# Tuning an antibody against a DUF465 protein

The target is a small bacterial protein containing a DUF465 domain. Its binding site is mostly helical, mixing acidic side chains with polar residues and a few leucines.

Target sequence: MLGENHSLVHEFPEMKDKIAELAKTDDGFAEDMKTYDNLDKEIRKLELKDSPIDDGSMHQLKHDRSELKDSLHARLSD

Starting antibody Fv: VH: QVQLQQSGPRLVRPSQTLSLTCAISGDSVTNTRYAWSWIRQSPSRGLEWLGRTSYKSSWQNDYAVSVKSRITVNPDTSRNQFTLQLNSVTPEDTALYYCARLRKIVRVWIFDYWGQGTLVTVSS VL: QSALTQPASVSGSPGQSITISCTGTSSDIGNEFSVTWYQQHPDKAPKVLLYYVNFQYSGVSSRFSGSKSGNTASLTISGLQAEDQADYHCSSSLSETTLVFGGGTKLTVL

Predicted complex (target, then binder):
Amino acid sequence: MLGENHSLVHEFPEMKDKIAELAKTDDGFAEDMKTYDNLDKEIRKLELKDSPIDDGSMHQLKHDRSELKDSLHARLSD
Amino acid sequence: QVQLQQSGPRLVRPSQTLSLTCAISGDSVTNTRYAWSWIRQSPSRGLEWLGRTSYKSSWQNDYAVSVKSRITVNPDTSRNQFTLQLNSVTPEDTALYYCARLRKIVRVWIFDYWGQGTLVTVSS
Amino acid sequence: QSALTQPASVSGSPGQSITISCTGTSSDIGNEFSVTWYQQHPDKAPKVLLYYVNFQYSGVSSRFSGSKSGNTASLTISGLQAEDQADYHCSSSLSETTLVFGGGTKLTVL
């Protein structure tokens, strides 16, 4: 779905409390989460504007979001 | 809080080995989330990344092409530190040397904590 | 193969906006969101300002913003203040395993 919100809390709603706890106590997690949410916001903004950048660039942004999501999820599962 | 503390000699003769040490507090050199890097700064070259060591399943080292034949970066897990050795130095290696913690976020390199800097002069 | 080119110096007056450019010379560096910016005050180590072109690092004012067009990234400082007087460095990855810095830009606040 174009423009869909993929923020960390929307992706892992069952882990909402753990996300909040790690964001307070782990500076690395907090900064990575900020980066992930900013990437998600940027991708959503571009999709809602009928993808004003080329397909290769959009693919790279989505790949970066996915890699960062997996890294964040791994720390939430510890 | 993470702190990087540098030590080592400030004067090195040409053709000798420059050796510097960076002690880590507030984090571990084995933390797989980070890499441990050396960067130098001179008026003629600005900031120059030299190399890094990082631990995942094993130690991995990556070095800048310009120094690759002369550089070694070694971790020391028992002392929680890492070292720079730069062989066969010339006066062009005179610079302010920094150690820094590297965090990669996907394709982006962030040096978030830096040592205090060590000015190393190479001259006879 | 590639170097990042920055102007040697820029200047501005308090309250103005200024822009510092960082231009790559190789498409191998030029993947679009790898640029990081650092501020360095005299006799101090650099501090990260922006990463991923335009994301502010923790604690960094929204007065610092970035953009990228082609192989040129730009750092913009709005509402210039005296404490912004410093050296500014860009960096970008050359590969998964190597990184390069720009030559640095000295900002003078008049």

Residues are numbered sequentially along each chain, with no antibody numbering scheme. Every structure and every effect on binding here comes from computation, not measurement. Each step is compared with the working design, the best variant up to that point.

## Light-chain F55H+S58A

Does light-chain F55H+S58A make a better binder than the start? No, it is predicted to bind worse, and both swaps are dropped.

In CDR-L2, Phe55 rests against target Thr35, Asn38 and Leu39, while Ser58 grazes target Glu31 and Lys34. The variant cannot be placed reliably on the target. A smaller, more polar histidine may cover that patch poorly, but the two effects cannot be separated.

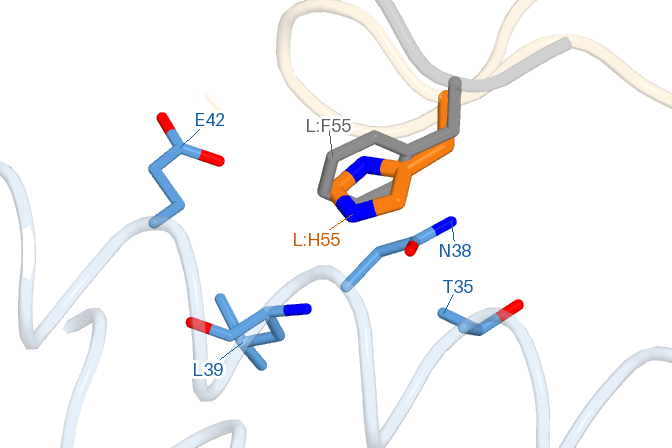
Light-chain F55H by target Thr35, Asn38 and Leu39, with the old side chain gray, the new one orange and target residues blue. The close-ups each come from a single predicted structure, whose polar contacts are dashed; the text goes by what most predictions agree on, which may be fewer bonds.

## Heavy-chain R33Y

After heavy-chain R33Y, does the antibody bind more or less avidly? More avidly, the prediction suggests, and the swap is kept.

This CDR-H1 arginine hydrogen-bonds to the backbone of target Gly28 and forms a salt bridge with Asp32, but sits near the target's positive Arg75. Tyrosine instead lies against Arg75 and hydrogen-bonds to target Asp78. Relieving the repulsion probably outweighs losing the salt bridge.

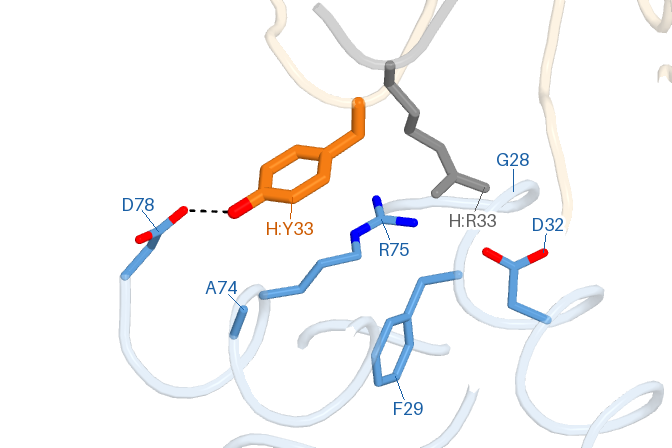
Heavy-chain R33Y with target Gly28, Asp32, Arg75 and Asp78.

## Light-chain S58E

What does light-chain S58E do to affinity? It lowers predicted affinity sharply, so serine stays.

In the working design, Ser58 hydrogen-bonds to target Glu31. The variant yields no dependable binding geometry, plausibly because glutamate sets one negative charge against another.

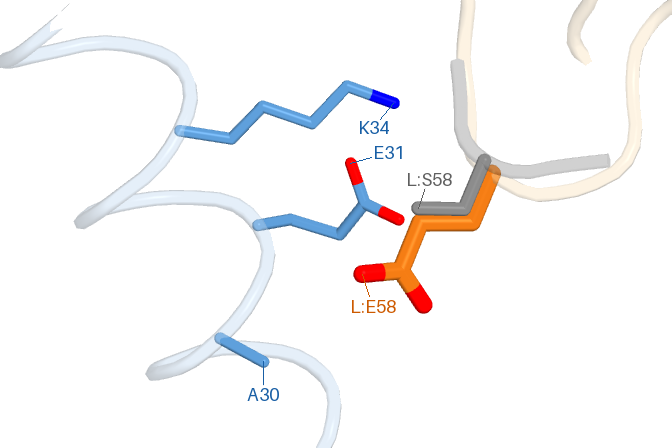
Light-chain S58E overlaid on the earlier design's pose, near target Glu31 and Lys34.

## Light-chain S58G

Is light-chain S58G good or bad for binding? Neither, as modelled, and the working design is unchanged.

Glycine has no hydroxyl, but its backbone hydrogen-bonds to target Glu31 and Lys34. The serine side chain thus looks dispensable, which suggests that glutamate's trouble is the charge or bulk it adds.

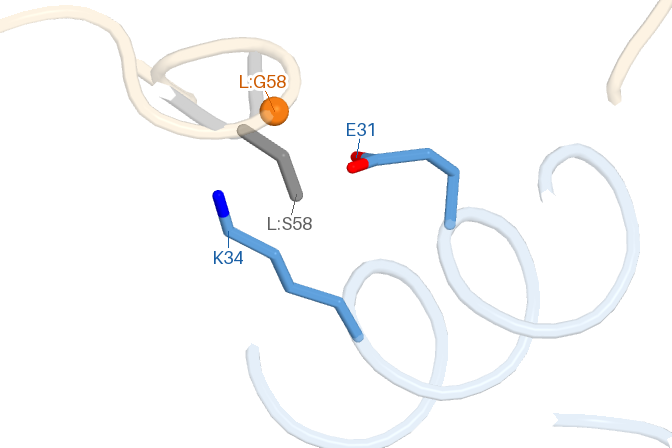
Light-chain S58G beside target Glu31 and Lys34.

## Heavy-chain Y33K

Heavy-chain Y33K improves on the working design: agree or disagree? Disagree; computed binding is worse, and tyrosine remains.

Lysine trades tyrosine's contacts with target Arg75 and Asp78 for a salt bridge to target Asp26, and brings positive charge back near Arg75. As with arginine, a salt bridge seems too little compensation for that neighbor.

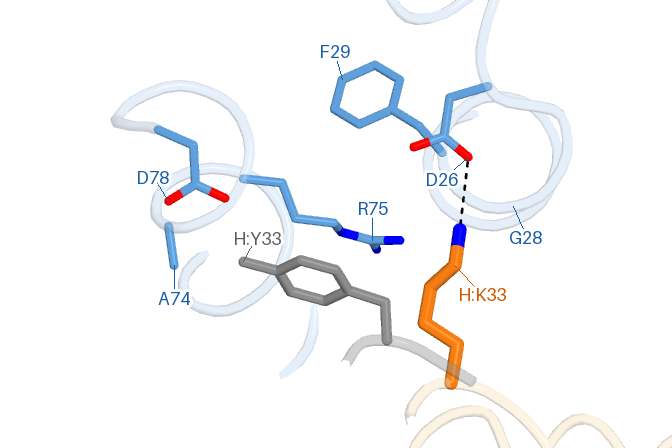
Heavy-chain Y33K among target Asp26, Arg75 and Asp78.

## Heavy-chain I105E

Is binding tighter or looser after heavy-chain I105E? Far looser, by prediction, and the swap is discarded.

Ile105, in CDR-H3, nestles against target Thr35 and Leu68. With glutamate, no trustworthy pose emerges. Burying a charge on this largely nonpolar patch, close to target Asp32, is likely to be costly.

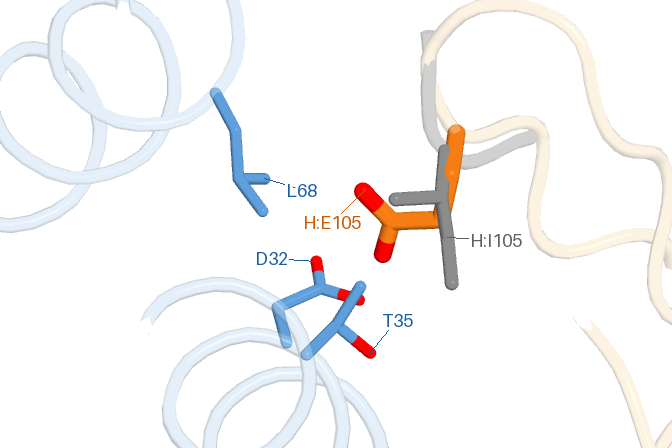
Heavy-chain I105E overlaid on the earlier design's pose, with target Asp32, Thr35 and Leu68.

## Heavy-chain I105L

How does heavy-chain I105L affect affinity? It leaves computed affinity about level, so isoleucine is retained.

Leucine preserves the packing with target Thr35 and Leu68 and also reaches Asp32. The patch appears to accept either branching pattern in a hydrophobic side chain of this size.

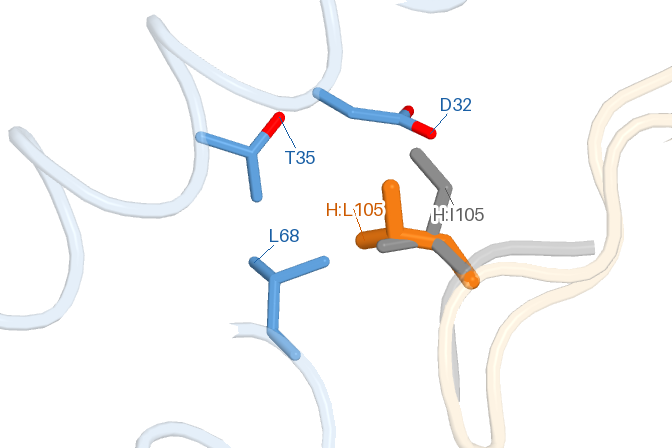
Heavy-chain I105L with target Asp32, Thr35 and Leu68.

## Light-chain N54L

Good or bad for binding: light-chain N54L? Good, in the prediction, and it joins the working design.

Asn54 in CDR-L2 has no consistent partner, whereas leucine leans on target Glu42, presumably using the nonpolar carbons below glutamate's charged tip. Elsewhere, light-chain Asn31 meets target Gly56 and Ser57, and heavy-chain Tyr33 hydrogen-bonds to target Arg75, though heavy-chain Arg103 and Arg107 lose some packing. The benefit may come partly from this wider resettling.

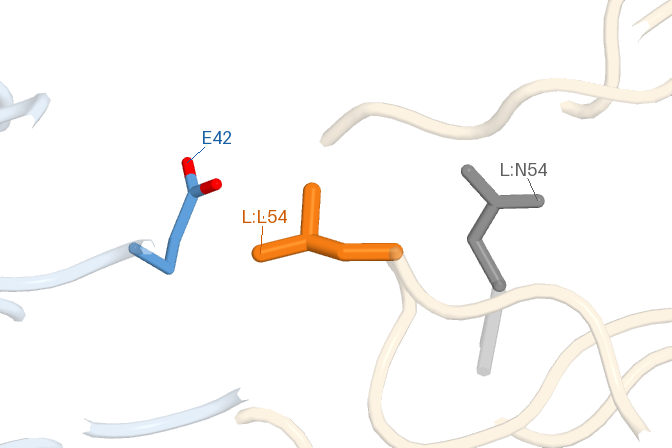
Light-chain N54L next to target Glu42.

## Heavy-chain Y33G

Is the heavy-chain Y33G variant the better binder? No, it is expected to bind worse, so Tyr33 stays.

By now the tyrosine hydrogen-bonds to target Asp26 and Arg75 and lies against Asp26 and Gly28. Glycine holds none of these contacts. Avoiding positive charge is apparently only part of tyrosine's value, with the ring and hydroxyl contributing too.

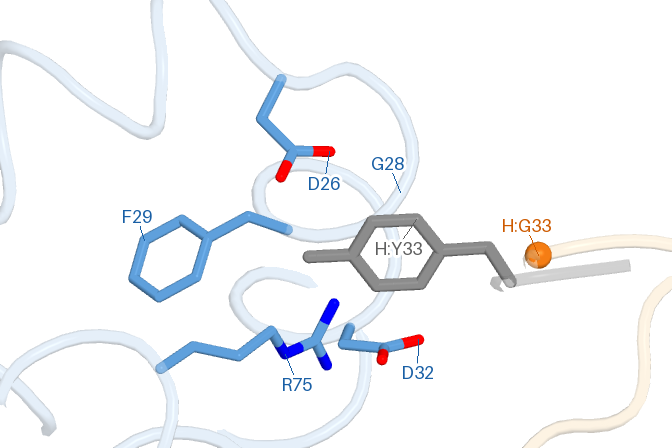
Heavy-chain Y33G with target Asp26, Gly28 and Arg75.

## Heavy-chain D112N + light-chain S95N

With heavy-chain D112N + light-chain S95N, does the antibody bind more or less avidly? More avidly, as modelled, and both swaps carry forward.

Asp112 in CDR-H3 sits near the similarly negative target Glu31, and the neutral asparagine just brushes it. Position 95 in CDR-L3 makes no lasting target contact before or after. Heavy-chain Tyr33 also gains a hydrogen bond to the backbone of target Phe29. Reduced repulsion is a reasonable explanation, but neither swap is tested alone.

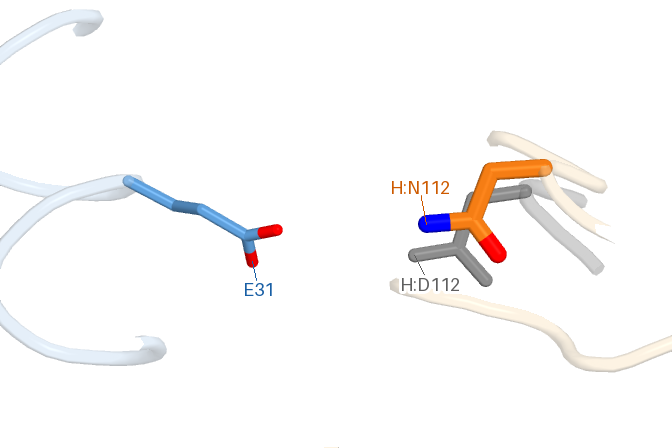
Heavy-chain D112N beside target Glu31.

## Heavy-chain R103Y

What happens to affinity with heavy-chain R103Y? Predicted affinity falls, and arginine is kept.

Although near target Arg75, this CDR-H3 arginine forms salt bridges with target Glu31 and Asp32 and hydrogen-bonds to the Gly28 backbone. Tyrosine hydrogen-bonds to both acidic residues but cannot offset their charge, which may be what matters. Heavy-chain Tyr33 also loses hold of target Asp26.

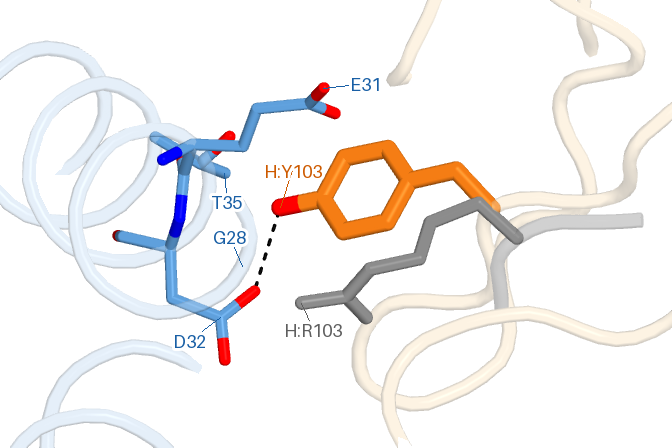
Heavy-chain R103Y with target Gly28, Glu31 and Asp32.

## Light-chain E32Y

Does light-chain E32Y help or hurt? It helps computed binding and enters the working design.

Both residues at this CDR-L1 position contact target Gln60. Light-chain Tyr52 gains packing with target Leu61 while a few contacts elsewhere fade, so contacts alone do not explain the result. Tyrosine may offer Gln60 a broader surface while removing a negative charge facing an acidic target.

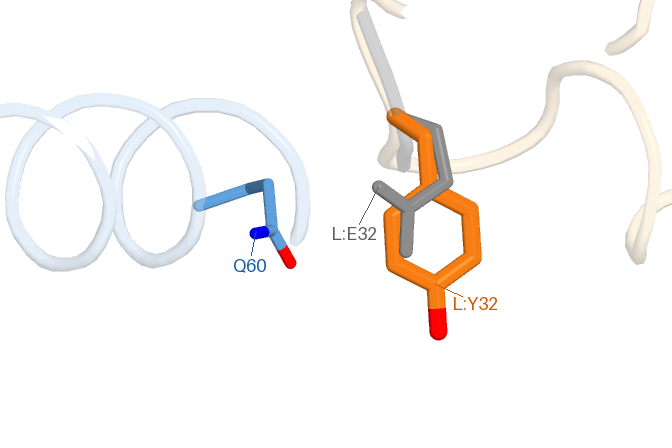
Light-chain E32Y next to target Gln60.

## Light-chain F33A

Light-chain F33A makes a better binder: agree or disagree? Disagree; it is predicted to bind far worse and is set aside.

Phe33 in CDR-L1 covers target Ser57 and Leu61, whereas alanine scarcely reaches Leu61. Light-chain Asn31, Tyr32 and Tyr52 also lose packing with target Gly56, Gln60 and Leu61, respectively. The ring seems to anchor this whole side of the interface.

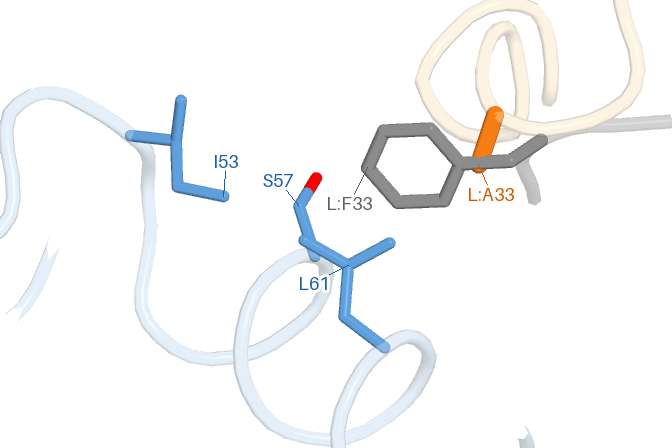
Light-chain F33A with target Ile53, Ser57 and Leu61.

## Heavy-chain I105M + light-chain Y52N

After heavy-chain I105M + light-chain Y52N, is binding stronger or weaker? Much weaker, as computed, and neither swap is kept.

Tyr52 in CDR-L2 fits against target Leu39, Leu61 and Asp64 and hydrogen-bonds to that aspartate; asparagine keeps none of this. Met105 only skims target Thr35, where isoleucine packs, and heavy-chain Tyr33 loses its bonds to target Asp26 and Phe29. The missing ring is a plausible cause, though methionine may share the blame.

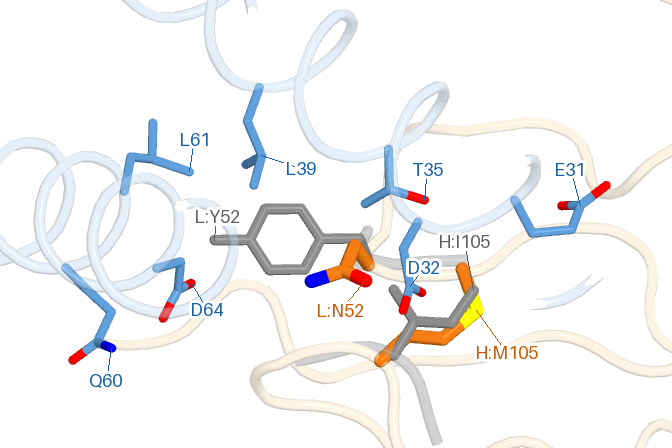
Heavy-chain I105M + light-chain Y52N with target Thr35, Leu39, Leu61 and Asp64.

## Heavy-chain V106L

What does heavy-chain V106L do to affinity? It leaves modelled affinity essentially unchanged, and valine stays.

Val106 in CDR-H3 touches target Asp64 and Leu68. Leucine retains only Asp64, while light-chain Phe33 picks up target Gln60. The extra carbon seems to redistribute packing without net benefit.

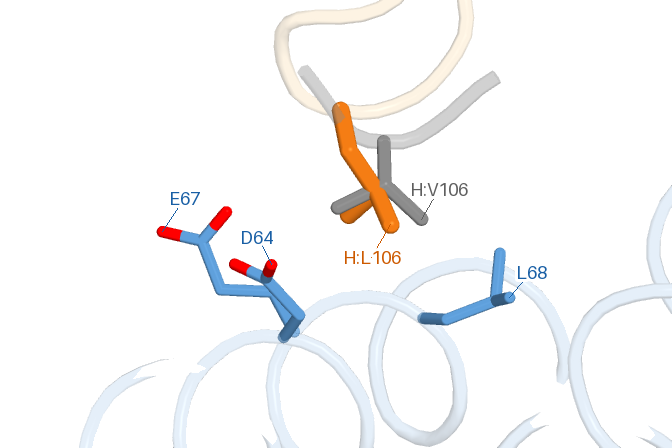
Heavy-chain V106L near target Asp64, Glu67 and Leu68.

## Heavy-chain R103Q

Is heavy-chain R103Q good or bad for binding? Bad, according to the prediction, so Arg103 remains.

Glutamine makes only glancing contact with target Glu31 and Asp32, arginine's salt-bridge partners. Heavy-chain Tyr33 shifts from target Asp26 and Phe29 toward Asp32. With two quite different neutral replacements falling short, positive charge looks important here.

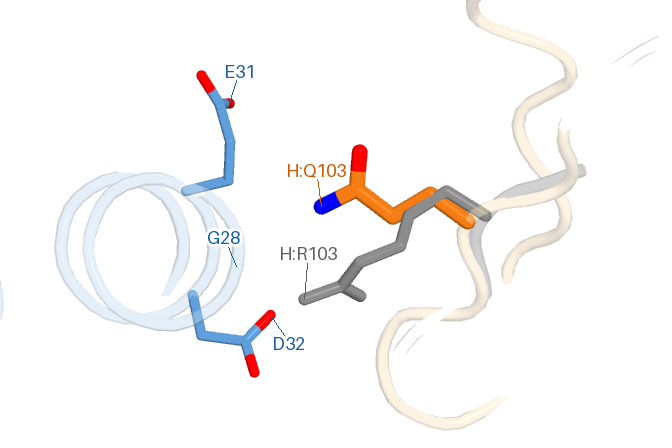
Heavy-chain R103Q with target Gly28, Glu31 and Asp32.

## The resulting design

The best design of the series carries heavy-chain R33Y+D112N and light-chain E32Y+N54L+S95N. It is predicted to bind far better than the start, with a confidently modelled interface.

Final sequence: VH: QVQLQQSGPRLVRPSQTLSLTCAISGDSVTNTYYAWSWIRQSPSRGLEWLGRTSYKSSWQNDYAVSVKSRITVNPDTSRNQFTLQLNSVTPEDTALYYCARLRKIVRVWIFNYWGQGTLVTVSS VL: QSALTQPASVSGSPGQSITISCTGTSSDIGNYFSVTWYQQHPDKAPKVLLYYVLFQYSGVSSRFSGSKSGNTASLTISGLQAEDQADYHCSSSLNETTLVFGGGTKLTVL

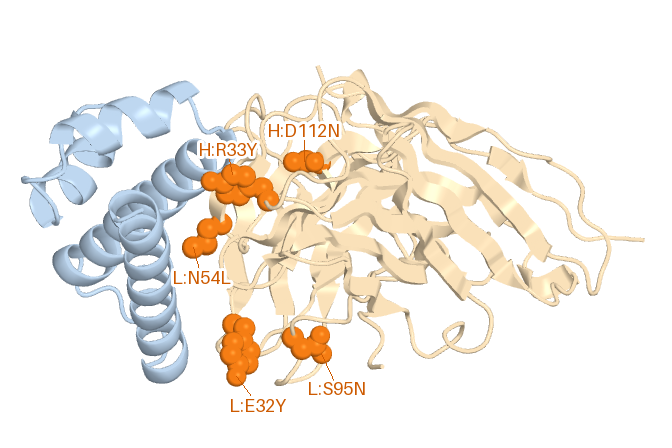
The whole final complex, with the target pale blue, the antibody pale orange and side chains that differ from the start as orange spheres.

## What this target wants from a binder

On the light chain, the predictions favor aromatic and hydrophobic side chains laid across the target's helices. The clearest case is Phe33 over target Ser57 and Leu61, joined by Tyr32 on target Gln60 and Leu54 on target Glu42. Light-chain Tyr52 and Phe55, around target Leu39, also look worth keeping, although each is changed only as part of a pair.

On the heavy chain, they favor tyrosine at 33 near target Arg75, arginine at 103 to pair with target Glu31 and Asp32, and branched hydrophobic residues at 105 and 106. Heavy-chain Arg107 forms salt bridges with target Asp64 and Glu67, and light-chain Tyr51 hydrogen-bonds to target Thr35, but neither position is varied.

The predictions disfavor cutting contacting rings down to small residues, and placing acids at heavy-chain 105, light-chain 32 and 58, and possibly heavy-chain 112. Even on this acidic surface, positive charge needs careful placement: it is favored at heavy-chain 103, where it meets two carboxylates, but not at heavy-chain 33, where it meets only one and still lies close to target Arg75.